The target was a bacterial 2Fe-2S iron-sulfur cluster binding domain-containing protein.

Target sequence: MALVLLKDDQISVKASVGTTMRKVAQATGASMEFGCRVGDCATCVATVERGMEYLSPLTEKERKAMSLIENADEKMRLMCQCSVISEEGEIEISYIHSC

Starting minibinder sequence: SMRNEMRRLVRKIIEIKNIALRYISRLEAMPGLSPEKRRIVRHLKRIAKEISRKKKRYAAEFNRSPATAGRMIRRMKSLARKLKIHIQILKKLQ

All structures and binding effects described here were inferred by computation, not observed in experiments.

The first mutant had tyrosine in place of Arg74, on the binder's third helix. In the starting design, which served as the baseline, this arginine formed a salt bridge with target Asp9 and lay against target Ile96. Bearing the substitution, the binder was predicted to bind less strongly, and it was set aside. No reliable bound structure emerged, but the loss of the charge pair was a plausible cause.

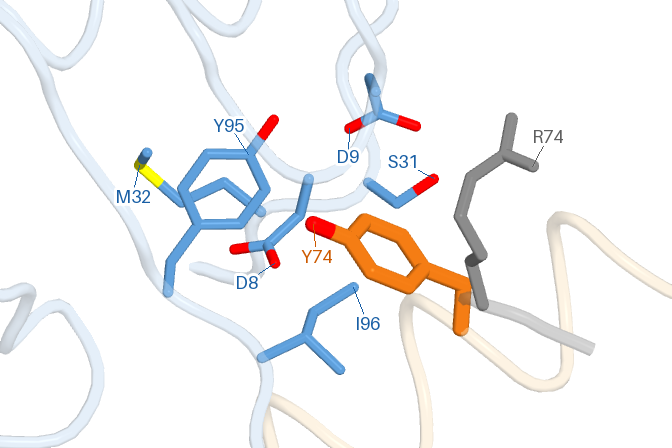
Tyrosine (orange) in place of Arg74 (gray), laid onto the baseline's pose, with target residues including Asp9 and Ile96 in blue. Dashes in these pictures mark polar contacts in a single prediction; only those that persist from model to model count as bonds in the text.

The next mutant put histidine in place of Arg39, a second-helix residue that made a salt bridge with target Asp40. Predicted affinity stayed about level, and the baseline was kept. The histidine only grazed Asp40, which suggested that this salt bridge contributed little.

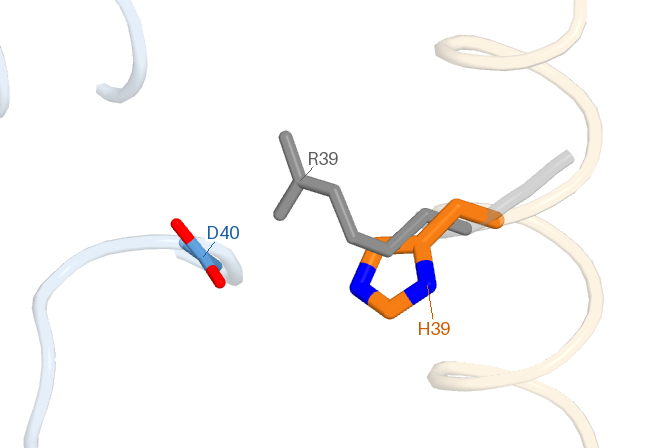
Histidine in place of Arg39, beside target Asp40.

Phenylalanine in place of Arg39 was then paired with leucine in place of Arg75. The former arginine met target Asp40, while the latter, on the third helix, hydrogen-bonded to the backbone of target Gly29. This mutant underperformed the baseline in modelled binding and could not be placed on the target with confidence. Since position 39 had tolerated histidine, suspicion fell on Leu75, although the pair did not separate the effects.

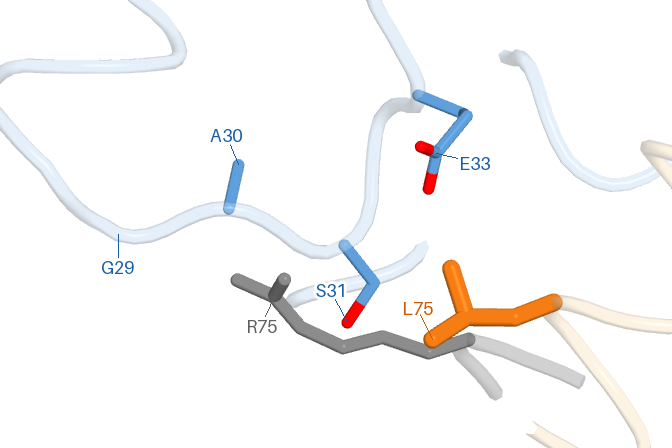
Leucine in place of Arg75, near target Gly29, Ala30, Ser31 and Glu33.

On the second helix, arginine in place of Lys54 altered a salt-bridge partner of target Glu33. With this substitution, the binder was expected to bind less strongly than the baseline. Its contacts were uncertain. Because the charge was preserved, the difficulty may have been shape: arginine's broad, flat tip does not always fit where lysine's small amine does.

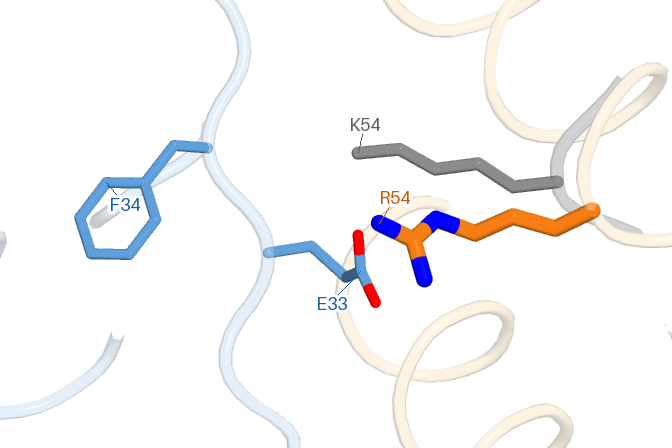
Arginine in place of Lys54, laid onto the baseline's pose, with target Glu33 and Phe34.

Serine in place of Arg75 changed only the binder residue that bonded to the backbone of target Gly29. Computed affinity went down, and no dependable pose was found. Serine can donate a hydrogen bond, but it was probably too short to span the same distance.

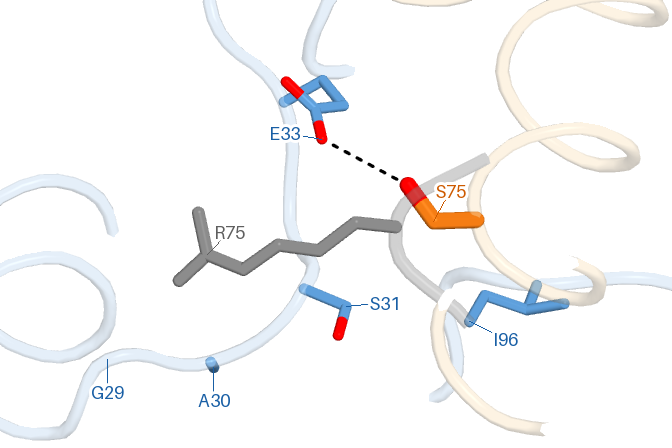
Serine in place of Arg75, with target Gly29, Ala30, Ser31, Glu33 and Ile96.

Asparagine in place of Arg75 brought an amide to the same site, opposite target Gly29. This mutant fell short of the baseline in predicted binding, and its placement remained unresolved. Polarity alone was apparently no substitute for arginine's length and positive charge.

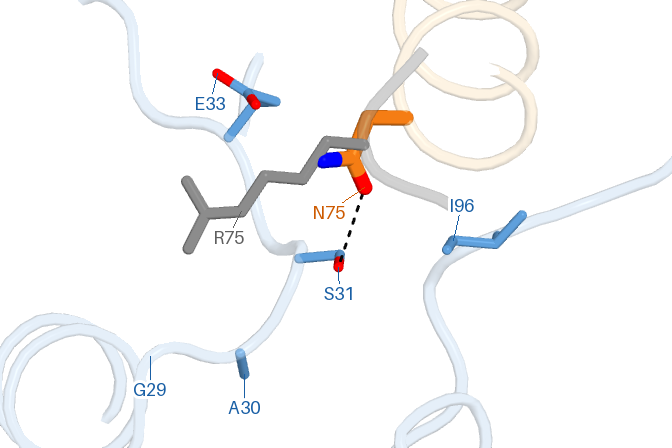
Asparagine in place of Arg75, near target Gly29 to Ser31, Glu33 and Ile96.

A double mutant on the second helix carried valine in place of Ile40 and serine in place of Ile47. Ile40 had only brushed target Asp40, whereas Ile47 rested on target Gly35. Bearing both substitutions, the binder was predicted to bind with about unchanged strength, and neither was carried forward. Val40 still brushed Asp40, Ser47 made no lasting contact, and binder Lys82 stopped packing against target Glu33. The lost contacts seemed to matter little in this background.

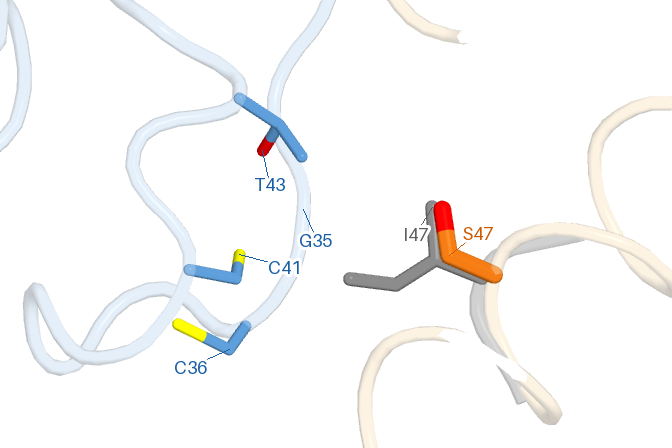
Serine in place of Ile47, with target Gly35, Cys36, Cys41 and Thr43.

Glutamate in place of Arg75 reversed the charge of the side chain that reached target Gly29. Predicted affinity dropped below the baseline's, with no trustworthy model of the complex. A carboxylate cannot donate a hydrogen bond to a backbone carbonyl, and it may also have been repelled by nearby target Glu33.

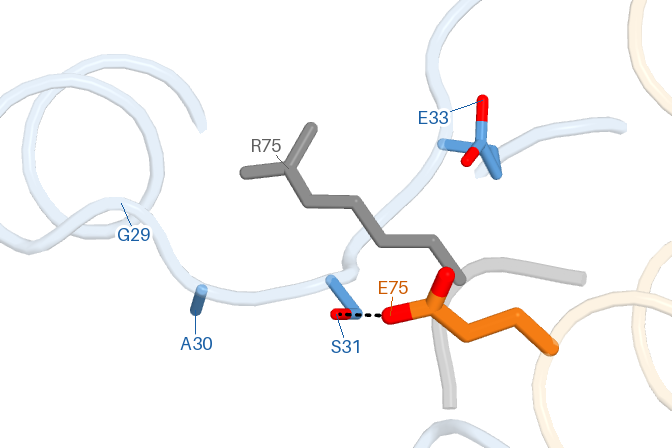
Glutamate in place of Arg75, beside target Gly29, Ala30, Ser31 and Glu33.

Valine in place of Arg75 came together with tyrosine in place of Lys84, both on the third helix. The arginine had bonded to target Gly29, and the lysine had skimmed target Ser98 and Cys99. The mutant trailed the baseline in computed binding, and its new contacts could not be established. The single substitutions at position 75 suggested that losing the arginine was explanation enough, leaving the effect of Tyr84 unknown.

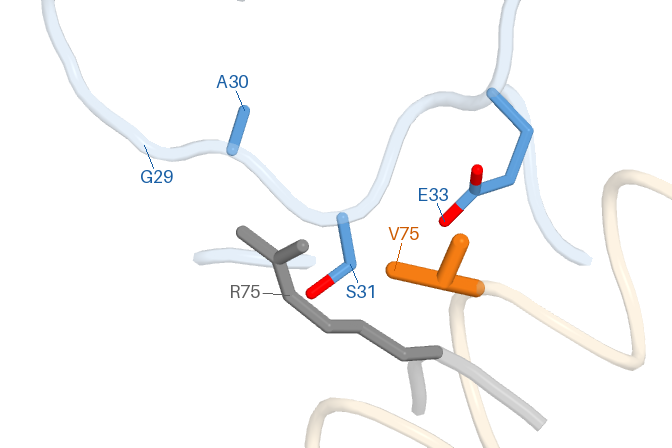
Valine in place of Arg75, laid onto the baseline's pose, with target Gly29 to Ser31 and Glu33.

Another third-helix mutant combined tryptophan in place of Arg74 with methionine in place of Arg81. Arg74 had engaged target Asp9 and Ile96. Arg81 had lain against target Val45, Tyr95 and His97, hydrogen-bonding to His97 and to the backbones of the others. With these substitutions, the binder was predicted to bind less strongly, and it had no well-defined pose. The largely nonpolar replacements probably could not maintain that polar network, though neither could be blamed individually.

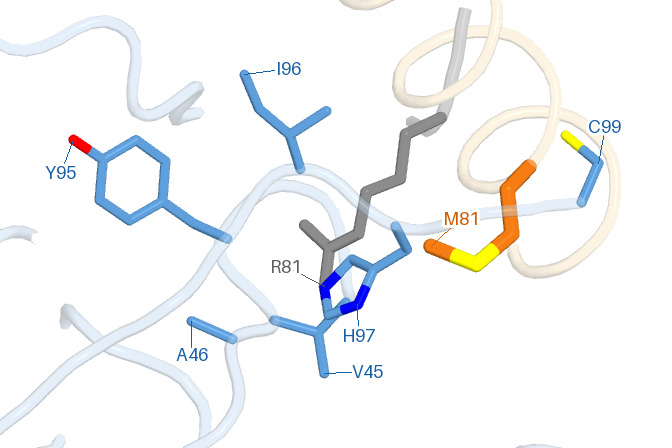
Methionine in place of Arg81, among target residues including Val45, Tyr95 and His97.

Glutamate in place of Arg74 put an acid where the binder had contacted target Asp9 and Ile96. Modelled affinity declined, and the binding geometry was uncertain. Repulsion from target Asp8 and Asp9 was a reasonable inference. Taken with the tyrosine result, this pointed to a preference for positive charge here.

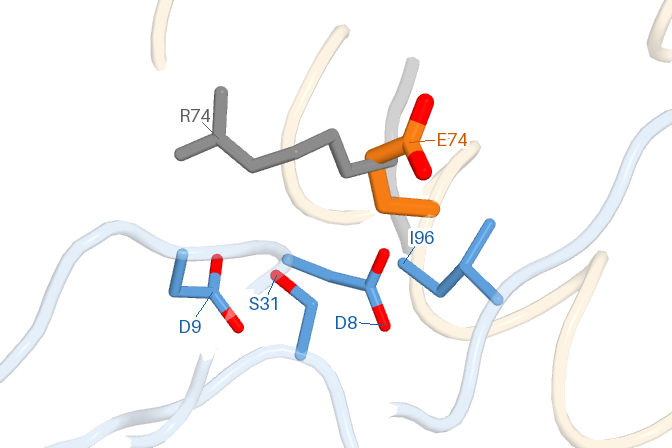
Glutamate in place of Arg74, laid onto the baseline's pose, with target Asp8, Asp9, Ser31 and Ile96.

Tyrosine in place of Lys12 was tested alongside tryptophan in place of Arg75. Lys12, on the first helix, had packed against target Cys99 and bonded to its backbone, while Arg75 had bonded to target Gly29. The pair underperformed the baseline in predicted binding and gave no convincing complex. The result fitted the other replacements of Arg75, so it revealed little about Lys12.

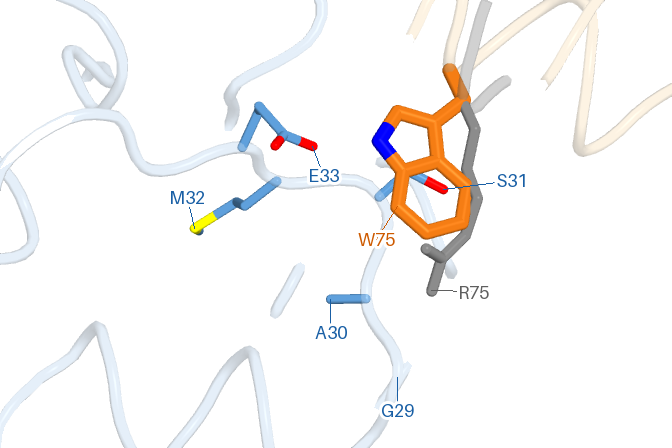
Tryptophan in place of Arg75, along the target stretch from Gly29 to Glu33.

Methionine in place of Arg8 accompanied glycine in place of Tyr58. Arg8, on the first helix, had scarcely reached target Cys99, while Tyr58, on the second, had hydrogen-bonded to target Glu33. Bearing these substitutions, the binder was expected to bind less strongly, and its position on the target was unclear. Glycine was the likelier cause, since it removed the bonding side chain and tends to destabilize helices, but it was not tested alone.

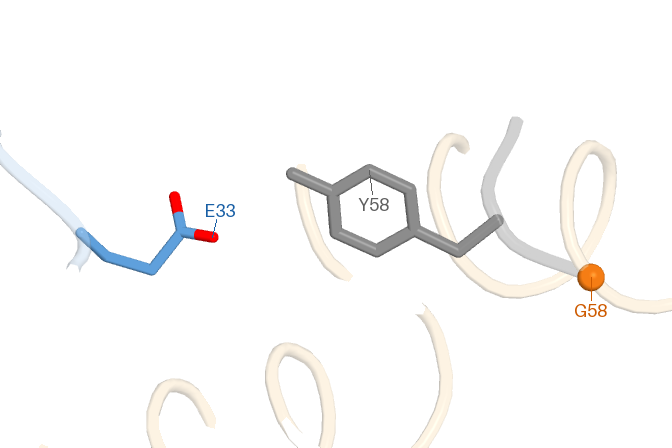
Glycine in place of Tyr58, opposite target Glu33.

Asparagine in place of Leu79 changed a third-helix residue that lay against target Glu33. Predicted affinity was down, so the starting design remained the baseline. There was no reliable pose to inspect, but leucine may have offered the carbon portion of Glu33 a nonpolar surface that asparagine could not provide.

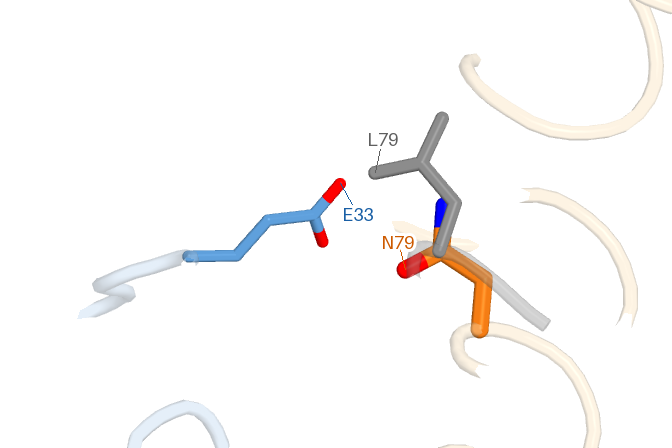
Asparagine in place of Leu79, next to target Glu33.

On the first helix, arginine in place of Ile16 changed a residue with no persistent target contact. This mutant outperformed the baseline in predicted binding and became the new baseline. Arg16 hydrogen-bonded to the backbone of target Cys99, the end of the modelled chain. Its long, positively charged side chain probably supplied both the reach and the donor groups that isoleucine lacked.

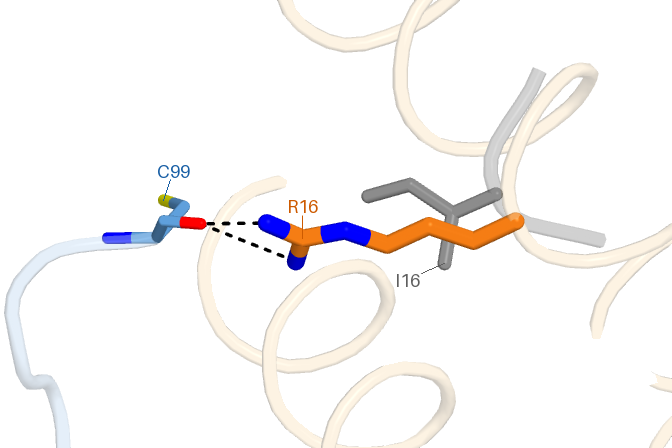
Arginine in place of Ile16, with target Cys99.

With Arg16 retained, the next mutant had alanine in place of Lys82 on the third helix. The lysine had packed against target Glu33 and Thr43, formed a salt bridge with Glu33 and bonded to the backbone of target Phe34. Bearing this substitution, the binder was predicted to bind far more strongly, and Ala82 joined the baseline.

Alanine kept only the contact with Thr43, but new packing appeared along the second helix: binder Ile40 met target Asp40, binder Leu44 met target Cys41, and binder Ile47 met target Cys36. Removing the long lysine may have let that helix settle against the target's cysteine-containing loop. The case illustrated how a residue rich in contacts can still hinder the fit of its neighbours.

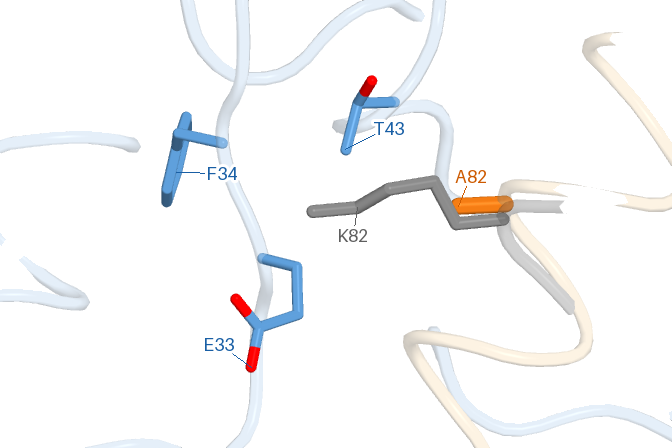
Alanine in place of Lys82, near target Glu33, Phe34 and Thr43.

Tyrosine in place of Leu44 and serine in place of Ile47 were introduced into this baseline. Both old residues had rested on target Cys41, and Ile47 also covered target Gly35 and Cys36. Computed affinity fell sharply, and the pair was discarded.

Tyr44 still met Cys41 and added a hydrogen bond to the backbone of target Ala42, but Ser47 had no stable contact. Binder Ile40 and His43 lost their hold on target Asp40, with His43 now lying against Cys41. Serine had been tolerated at position 47 earlier, so either that position mattered more in the new fit, or the bulky tyrosine disturbed the helix, or both.

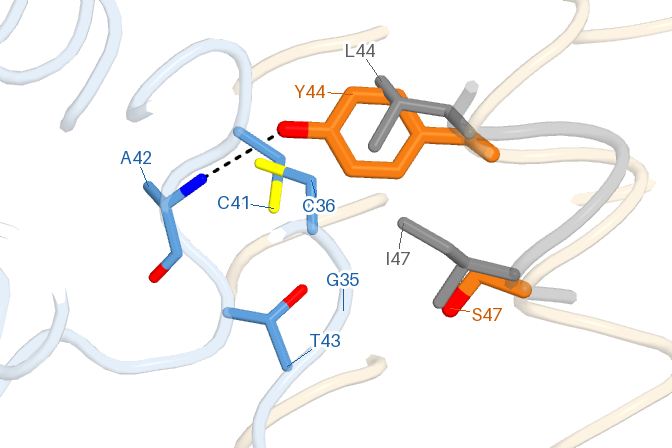
Tyrosine in place of Leu44 and serine in place of Ile47, with target Gly35, Cys36, Cys41, Ala42 and Thr43.

Tyrosine in place of Lys54 replaced a side chain that, in this baseline, paired with target Glu33 and bonded to the backbone of target Phe34. The mutant lagged far behind the baseline in modelled binding and was not kept. Tyr54 made only glancing contact with Glu33. Contacts around target Asp40 also shifted, with binder Arg39 trading its salt bridge for a backbone hydrogen bond and binder His43 losing its hydrogen bond. Together with the arginine result, this implied that the site needed lysine's compact charged tip.

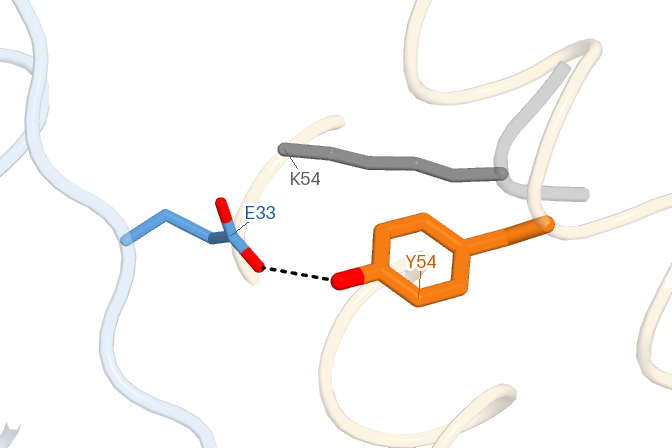
Tyrosine in place of Lys54, beside target Glu33, with the baseline binder laid onto the mutant's pose.

Alanine in place of His43 was combined with glutamate in place of Ile47, both on the second helix. His43 had touched target Cys36 and hydrogen-bonded to target Asp40, while Ile47 lay across target Gly35, Cys36 and Cys41. Bearing these substitutions, the binder was predicted to bind more strongly, and both were kept.

Ala43 hardly reached Asp40. Glu47 preserved the packing against Gly35 and Cys41 and added hydrogen bonds to the backbone of Cys36 and to target Thr43. Elsewhere, binder Ile89 gained contact with target Ile69, while binder Ile40 lost its packing against Asp40 and binder Arg75 its bond to target Gly29. Glutamate plausibly suited the loop's hydrogen-bond donors, and alanine may have made room, but their contributions were not separated.

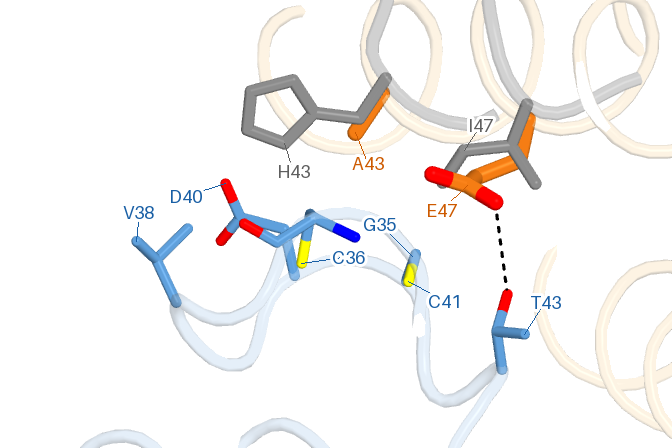
Alanine in place of His43 and glutamate in place of Ile47, with target residues including Gly35, Cys36, Asp40, Cys41 and Thr43.

This mutant ranked best overall, with predicted binding far stronger than that of the starting design. It carried arginine in place of Ile16, alanine in place of His43, glutamate in place of Ile47 and alanine in place of Lys82.

Final sequence: SMRNEMRRLVRKIIERKNIALRYISRLEAMPGLSPEKRRIVRALKREAKEISRKKKRYAAEFNRSPATAGRMIRRMKSLARALKIHIQILKKLQ

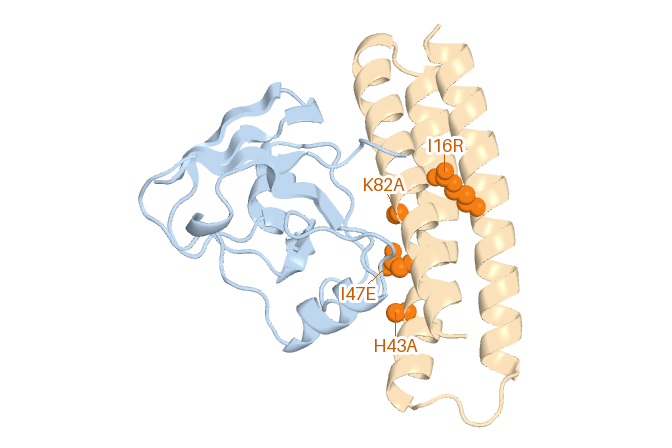
The whole final complex, with the target in pale blue, the binder in pale orange and the side chains that differ from the start as orange spheres.

Overall, the predictions favored a binder that surrounded target Glu33 with lysine at position 54, a hydrogen-bonding tyrosine at 58, a nonpolar leucine at 79 and arginine at 75. In the final model, Arg75 formed a salt bridge with Glu33 and bonded to the backbone of target Ala30, so its reach and charge probably mattered more than the particular bond to Gly29. Arginine was also favored at binder position 74, facing target Asp9, and at 16, reaching target Cys99. Binder Arg81 bonded to the backbones of target Val45, Tyr95 and His97, although it was never changed alone.

Near the target's cysteine-containing loop, the predictions favored a small side chain at binder position 82, and glutamate at 47 together with alanine at 43, with Leu44 retained against target Cys41. Binder Ile85, Ile89 and Leu93 covered the nonpolar patch at target Leu68 and Ile69, but were not varied. The choices to avoid, by these predictions, were a long lysine at 82, tyrosine at 44 combined with serine at 47, neutral or acidic replacements for Arg74 and Arg75, and exchanging Lys54, even for another positively charged residue.